The target was the core-binding (CB) domain-containing protein from Sphingobacterium.

Target sequence, possibly one domain of the protein: MVSSEKIKNDYLKLLQLIEKEAANETTIQAYLNYLNNYKDRFINEDNIQHGQELREFLKGANRFSDEFSFSNQNISQIRTLINSIYESLNNS

Starting minibinder sequence: SMTKKEIERQDKLEELRGYAKGIYMAYTGFNAEEAKKKFPSEPKEPTVESLKKQGEIVEEIIKEVKEKKPELGEKFQTMLNKARKEVEELQ

The two are predicted to dock like this:
């Protein structure tokens, strides 16, 4: 069983990684702005109840991420977090 | 009821709507005055026509981004051009 708390923590971790990437490459700030628009929705205790909306957002977020050159150090974890959150919402 | 082809087409339209909206959301951090403008009302289901209208608005935003941050503006323009080509393929 996947909890609302896990989804929140994974999204916050994703934001932390993107903040690191944006510090090294300023065009990645655009992706951070994009993710921050939905931050409150992902950290809300009701996030599971809105899973369809959040999954649609993550489809876009995954596609949008292809437009940025993330560091080799972080790209795998970034993709893993996006997929993990999507699967958590899909299974709730 | 929808056929498999119609379902796949609708899934693609939803993906493209999210992608174009992503450009708009990314922009809101660069210009607080433009962030006050609402993204246009969206139909419950995305259509080729609604995506074309959204693309026009996003393109105006991209022109402003190009003035302030040319490299980012060109990146957004490339992203929009790809989305428009895919929308045309769905007509």
């Amino acid at each position: 069983m996947v909890s609302s708390e896990k989804i929140k923590n994974d999204y916050l971790k994703l934001l932390q990684l993107i903040e690191k990437e944006a510090a090294n490459e300023t065009t990645i700030q655009a992706y951070l702005n994009y993710l921050n628009n939905y931050k409150d929705r992902f950290i809300n205790e009701d996030n599971i109840q809105h899973g369809q909306e959040l999954r649609e957002f993550l489809k876009g977020a995954n596609r949008f991420s292809d437009e940025f050159s993330f560091s080799n150090q972080n790209i795998s974890q970034i993709r893993t977090l996006i997929n993990s959150i999507y699967e958590s919402l899909n299974n709730s | 009821s929808m056929t498999k082809k119609e379902i796949e087409r609708q899934d693609k339209l939803e993906e493209l709507r999210g992608y174009a909206k992503g450009i708009y959301m990314a922009y809101t951090g660069f210009n607080a005055e433009e962030a006050k403008k609402k993204f246009p009302s969206e139909p419950k289901e995305p259509t080729v026509e609604s995506l074309k209208k959204q693309g026009e608005i996003v393109e105006e935003i991209i022109k402003e981004v190009k003035e302030k941050k040319p490299e980012l503006g060109e990146k957004f323009q490339t992203m929009l051009n790809k989305a428009r080509k895919e929308v045309e393929e769905l007509q």

All structures and binding outcomes described here were computed, and none was measured.

## Trial 1: Phe30→Leu

The starting design served as the first template, the best design so far against which a replacement was judged. Its loop residue Phe30, which rested against target Ala30, was changed to leucine. When this replacement was modeled, the stability of the complex was essentially unaffected, and the template was kept. Leu30 made no lasting contact with the target, which suggested that the aromatic ring had contributed little.

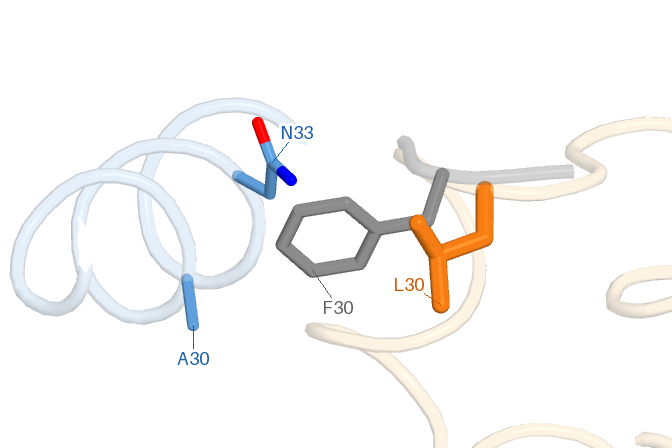
Phe30→Leu beside target Ala30 and Asn33, with the old side chain in gray, the new one in orange and target residues in blue. Throughout, dashed lines are the polar contacts of just the one model drawn; the text goes by what most predictions agree on, which may be fewer bonds.

## Trial 2: Met79→Tyr

Met79, in binder helix 4, lay against target Phe64 and Glu67 and was replaced by tyrosine. The model left the interface about as strong as before, so methionine stayed. Tyr79 only grazed Glu67. Among other shifts, binder Lys75 lost its packing with target Phe68, while binder Glu14 settled against target Glu56. The losses and the gain may have roughly canceled.

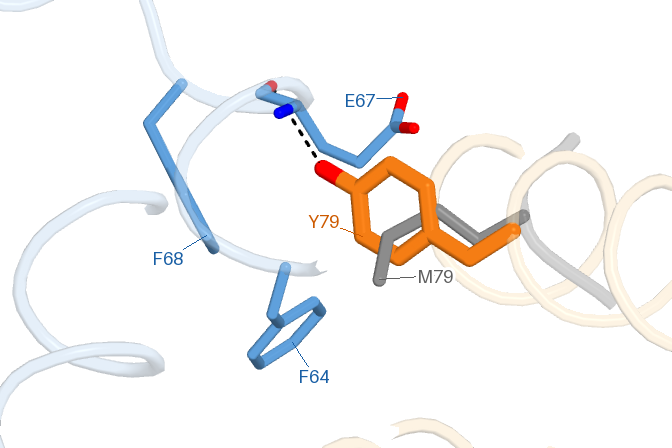
Met79→Tyr with target Phe64, Glu67 and Phe68.

## Trial 3: Phe30→Tyr

Tyrosine added a hydroxyl group to binder Phe30, the loop residue that touched target Ala30. Predicted engagement of the target was comparable to that of the template, which was retained. Tyr30 gave up the Ala30 contact and formed a backbone hydrogen bond to target Asn37, apparently an even exchange.

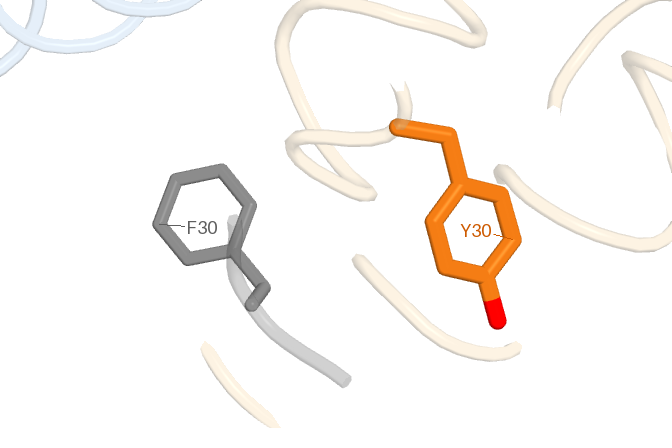
Phe30→Tyr, with the old binder laid onto the new pose and no target residue near enough to be drawn.

## Trial 4: Tyr19→Met

In binder helix 1, Tyr19 packed against target Arg63 and Phe64 and was hydrogen-bonded to target Glu67. Following its replacement by methionine, predicted affinity increased, and the variant became the template.

Met19 kept the packing with Arg63 and Phe64 but lacked the hydrogen bond, and binder Phe76 now reached Phe64 as well. A flexible, slimmer side chain probably allowed the nonpolar groups to close around the target's ring. Because a hydrogen bond near solvent competes with water, losing it may have cost little.

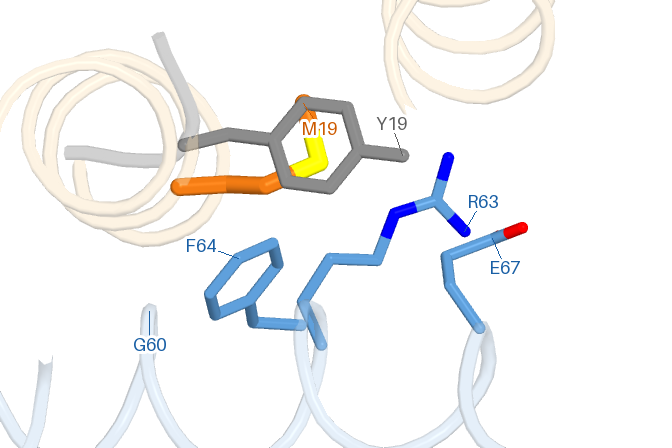
Tyr19→Met with target Gly60, Arg63, Phe64 and Glu67.

## Trial 5: Ala26→Arg

Ala26 of binder helix 1 touched target Ala30 and Phe64 and made a backbone hydrogen bond to target Asn33. Arginine was evaluated in its place, and the predicted effect on binding was strongly unfavorable. The template was unchanged. The variant could not be placed reliably on the target, so no new contacts could be assigned. A plausible cause was the cost of forcing a charged guanidinium group onto a largely nonpolar surface.

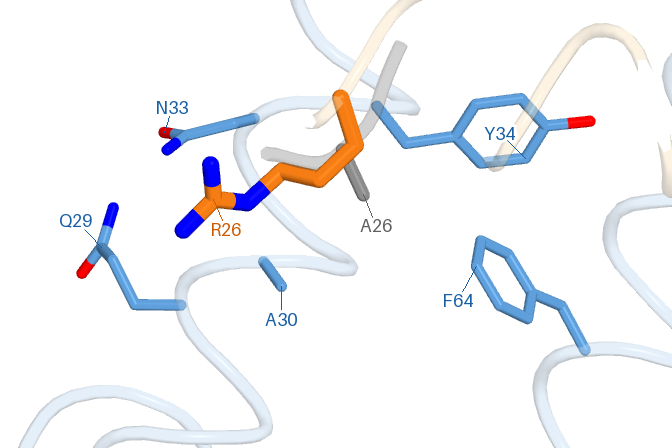
Ala26→Arg with target Gln29, Ala30, Asn33, Tyr34 and Phe64.

## Trial 6: Gly22→Tyr

Gly22, a turn earlier in binder helix 1, made only glancing contact with target Tyr34 and Phe64. When tyrosine was modeled there, the complex was destabilized, and glycine was kept.

Tyr22 lay against target Tyr31, Tyr34, Phe64 and Phe68, but binder Ala26 and Phe76 both lost their hold on Phe64. The rigid ring seemed to act as a wedge, making its own contacts at the expense of packing that already fitted.

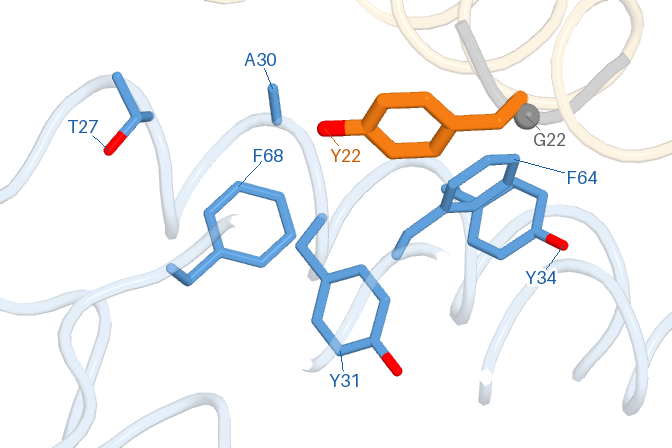
Gly22→Tyr with target residues including Tyr31, Tyr34, Phe64 and Phe68.

## Trial 7: Phe30→Leu with Met19

Leucine was tried at binder position 30 in the template carrying Met19, where Phe30 had no persistent target contact. The model indicated an interface of about the same strength, and the replacement was not adopted. Leu30 made a backbone hydrogen bond to target Asn37, which apparently offered no net advantage in this setting.

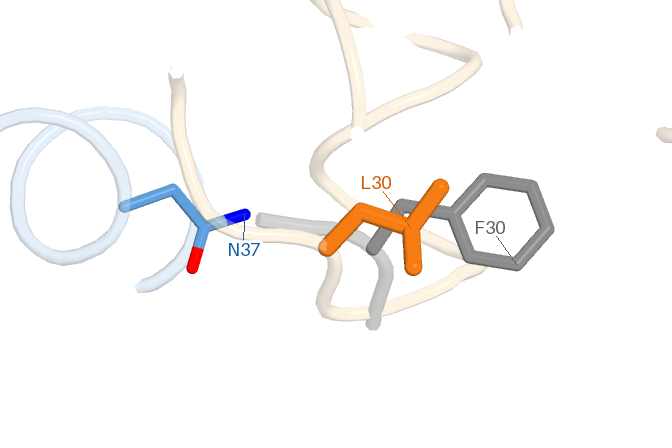
Phe30→Leu with target Asn37.

## Trial 8: Ala26→Met

Binder Ala26, still against target Ala30 and Phe64 and with a backbone hydrogen bond to target Asn33, was changed to methionine. Predicted engagement improved greatly, and the design with Met19 and Met26 became the template.

Met26 retained Ala30 and Phe64 and extended to target Tyr31, Tyr34 and Phe68. Elsewhere, binder Met79 gained packing with target Arg63, and binder Glu14 exchanged a salt bridge to target Lys59 for a hydrogen bond to target Tyr86. Backbone hydrogen bonds to target Asn33 and Asn37 were among the losses. The benefit most likely came from filling an aromatic pocket that alanine was too short to occupy. Methionine offered length and flexibility without the charge of arginine.

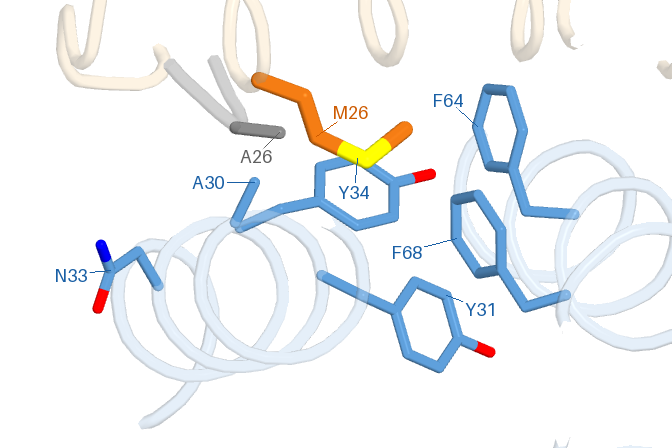
Ala26→Met with target Ala30, Tyr31, Asn33, Tyr34, Phe64 and Phe68.

## Trial 9: Phe30→Leu with Met19 and Met26

In the new template, binder Phe30 just brushed target Asn37. Following its replacement by leucine, computed affinity increased, and Leu30 was carried forward with both methionines.

Leu30 and its binder neighbor Gly29 each formed a backbone hydrogen bond to Asn37. Binder Glu15 gained packing with target Lys59, although other contacts lapsed, including a salt bridge from binder Lys36 to target Glu53. The Leu30 bond had appeared in trial 7 without benefit, so it could hardly be the whole explanation. With Met26 in place, leucine may have let the loop as a whole settle better against Asn37.

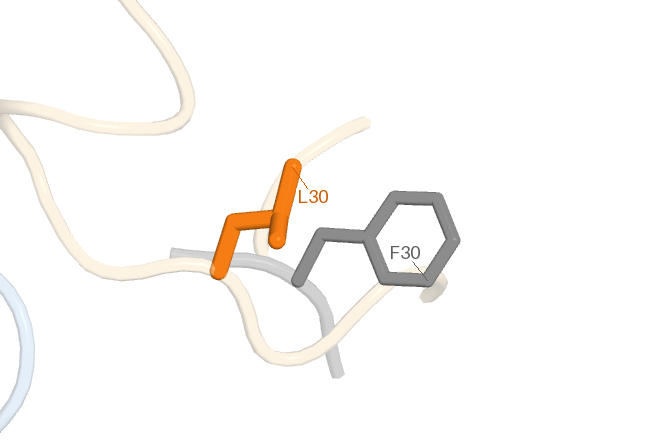
Phe30→Leu, with no target residue within drawing distance.

## Trial 10: Glu45→Ser

Glu45, in a binder loop, was in marginal contact with target Gln52. Serine was evaluated there, and the prediction for binding was neutral, leaving the template as it was. Ser45 had no stable partner on the target. Neither the length nor the charge of glutamate appeared to matter much at this edge of the interface.

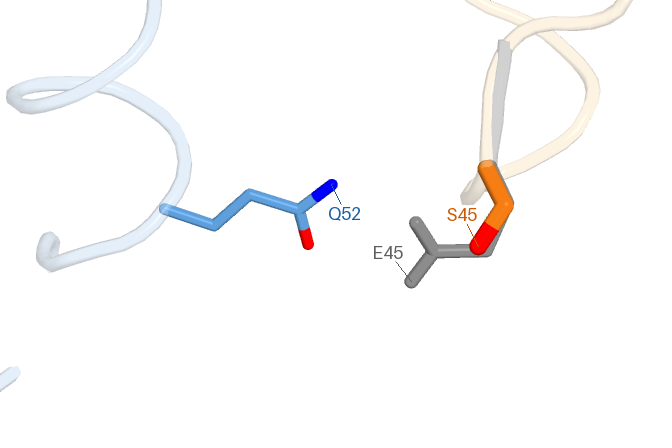
Glu45→Ser with target Gln52.

## Trial 11: Ala32→Glu

Ala32 of binder helix 2 nestled against target Tyr38 and Arg41, and its main chain was hydrogen-bonded to that of target Asn37. When glutamate was modeled in its place, the complex became less stable, and alanine was retained.

Glu32 held no steady contact, even with the oppositely charged Arg41. Binder Gly29, Leu30 and Asn31 also lost their contacts with Asn37, and a new salt bridge from binder Glu14 to target Arg55 did not compensate. The larger, charged side chain probably could not fit where the methyl group had been and displaced the adjoining loop.

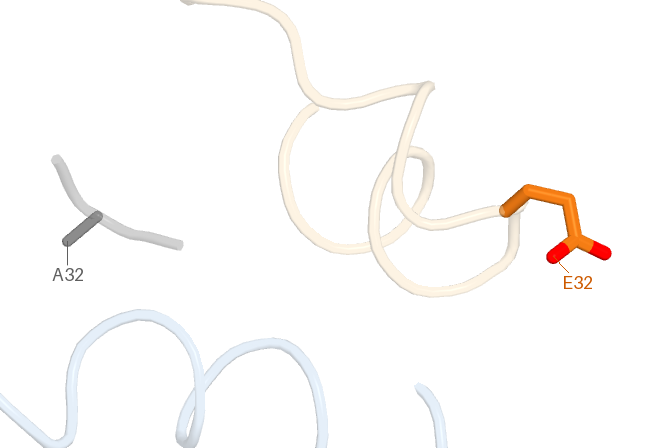
Ala32→Glu, with the old binder superimposed on the new pose and no target residue close enough to be shown.

## Trial 12: Lys82→Ser

Lys82 in binder helix 4, which in this template only skimmed target Arg63, was shortened to serine. According to the model, the strength of the interface was preserved, and the template stood. Ser82 touched Arg63 just as lightly, and binder Glu14 gained a salt bridge with target Arg55. Position 82 seemed to bear little of the load.

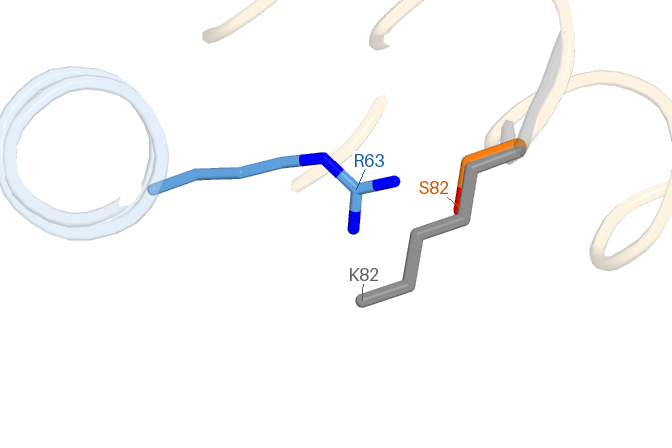
Lys82→Ser with target Arg63.

## Trial 13: Lys12→Asp

Lys12 of binder helix 1 placed a positive charge near the likewise positive target Arg63, and aspartate reversed that charge. Predicted engagement was sharply reduced relative to the template, which kept its lysine.

Asp12 found no lasting partner on the target, and binder Lys21 lost its hydrogen bond to target Tyr38 and its salt bridge with target Glu53. Aspartate is short and a poor helix former, so it may have disturbed helix 1 without reaching Arg63. The local contacts did not explain the size of the loss.

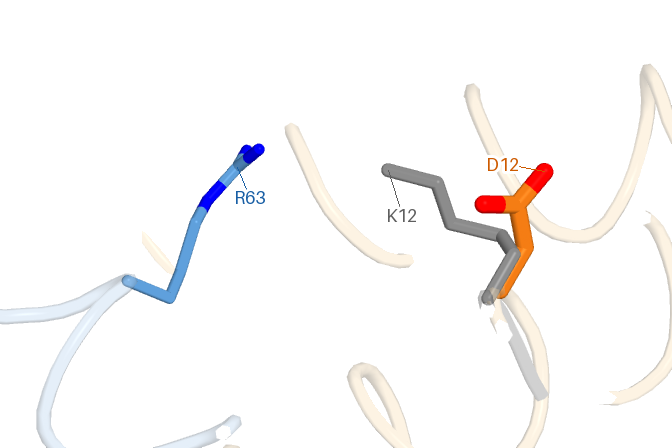
Lys12→Asp with target Arg63.

## Trial 14: Glu45→Leu

Binder Glu45, the loop residue at the fringe of target Gln52, was replaced by leucine. Predicted affinity was maintained, and the template did not change. Leu45 made similarly faint contact with Gln52. Together with the serine variant, this suggested a position too peripheral to discriminate among charged, polar and nonpolar side chains.

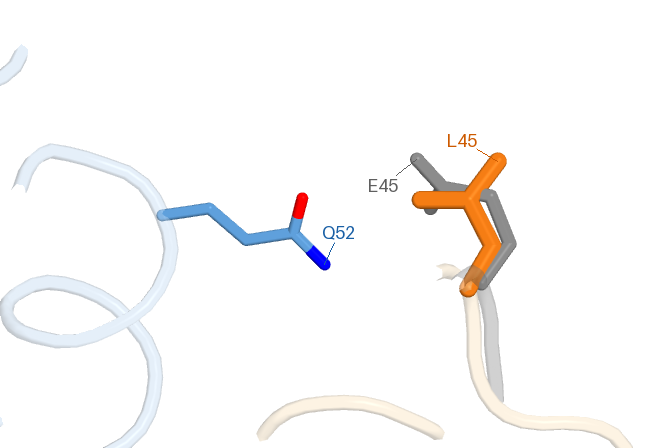
Glu45→Leu with target Gln52.

## Trial 15: Glu15→Asp

Glu15 in binder helix 1 lay along target Lys59 and Arg63 and formed a salt bridge with the latter. Aspartate, shorter by a methylene group, was evaluated there, and the predicted effect was highly unfavorable. Glutamate was kept.

Asp15 preserved the salt bridge but lost the packing with both residues. Binder Glu14 no longer packed against target Glu56, and binder Lys21 lost its salt bridge with target Glu53. Charge alone was apparently insufficient: glutamate probably also supplied the reach to lie against the basic side chains, and better support for the helix.

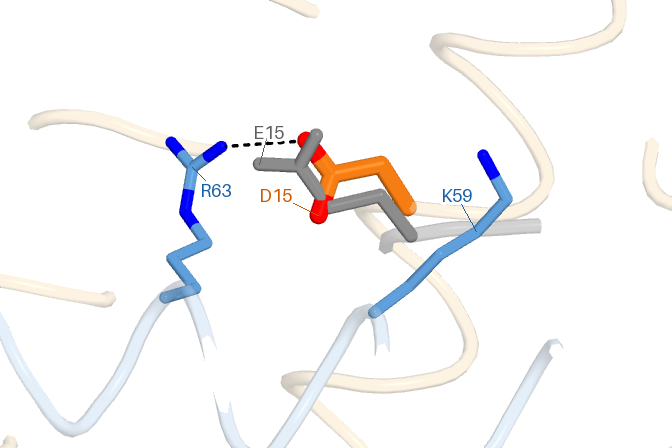
Glu15→Asp with target Lys59 and Arg63.

## Trial 16: Thr78→Lys

Thr78 of binder helix 4 scarcely met target Glu67 and was changed to lysine. The model showed no clear change in binding, and threonine remained. Lys78 formed no persistent contact despite the nearby negative charge, perhaps because an exposed, flexible lysine was as well satisfied by water.

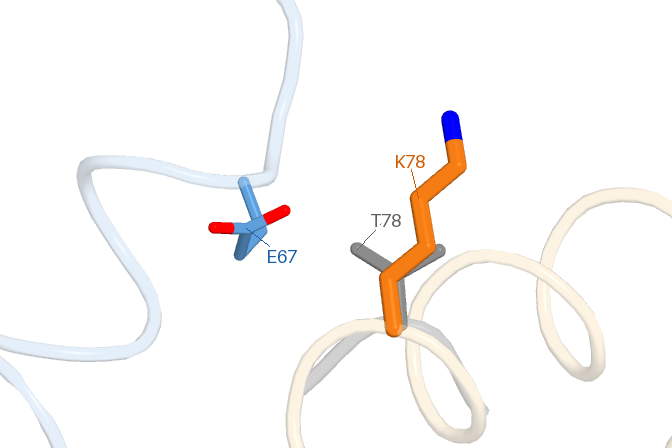
Thr78→Lys with target Glu67.

## Trial 17: Met26→Leu

Met26 of binder helix 1, seated in this template among target Ala30, Tyr31, Tyr34 and Phe64, was replaced by leucine. The modeled complex was greatly destabilized, and methionine was retained.

Leu26 touched Tyr34 and Phe64 but fell short of Ala30 and Tyr31, and binder Lys21 lost its links to target Tyr38 and Glu53. Leucine is nonpolar and of similar volume, so the likely difference was shape. Its shorter, branched chain seemed unable to follow the pocket as methionine did.

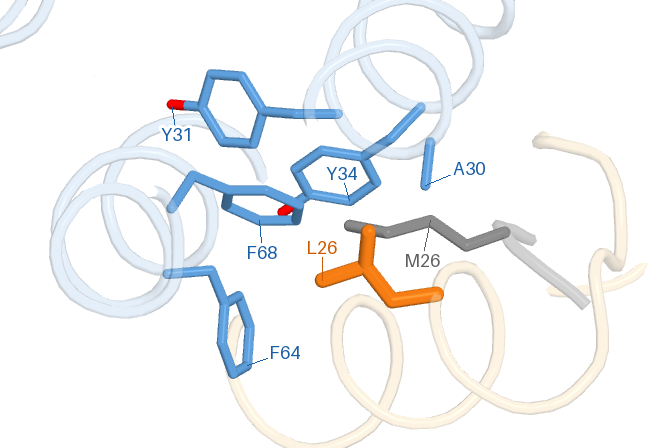
Met26→Leu with target Ala30, Tyr31, Tyr34, Phe64 and Phe68.

## The resulting design

The best design overall was the template established in trial 9, carrying Tyr19→Met, Ala26→Met and Phe30→Leu. It was predicted to bind far better than the starting design, and its interface was modeled with confidence.

Final sequence: SMTKKEIERQDKLEELRGMAKGIYMMYTGLNAEEAKKKFPSEPKEPTVESLKKQGEIVEEIIKEVKEKKPELGEKFQTMLNKARKEVEELQ

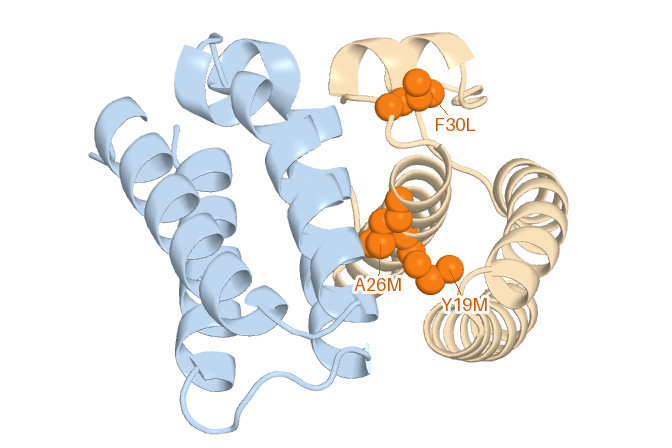
The whole final complex, with the target in pale blue, the binder in pale orange and the side chains that differ from the start as orange spheres.

## What the target wanted from a binder

The predictions favored flexible, nonpolar side chains against the aromatic surface around target Tyr31, Tyr34 and Phe64. Methionine at binder position 26 gave the largest gain, and methionine also outperformed tyrosine at 19. Binder Ile23, Met25, Phe76 and Met79 completed this packing.

Around that core, the models favored glutamate at binder position 15, long enough to lie against target Lys59 and Arg63, and lysine over aspartate at 12. The binder loop beside target Asn37 fared best with a small alanine at 32 and with leucine at 30, although leucine helped only once Met26 was present. Binder positions 45, 78, 79 and 82 tolerated the replacements tried without benefiting from them.

The binder choices to avoid, by these predictions, were arginine or branched leucine at 26, a bulky ring in place of Gly22, glutamate at 32, and aspartate at 12 or 15.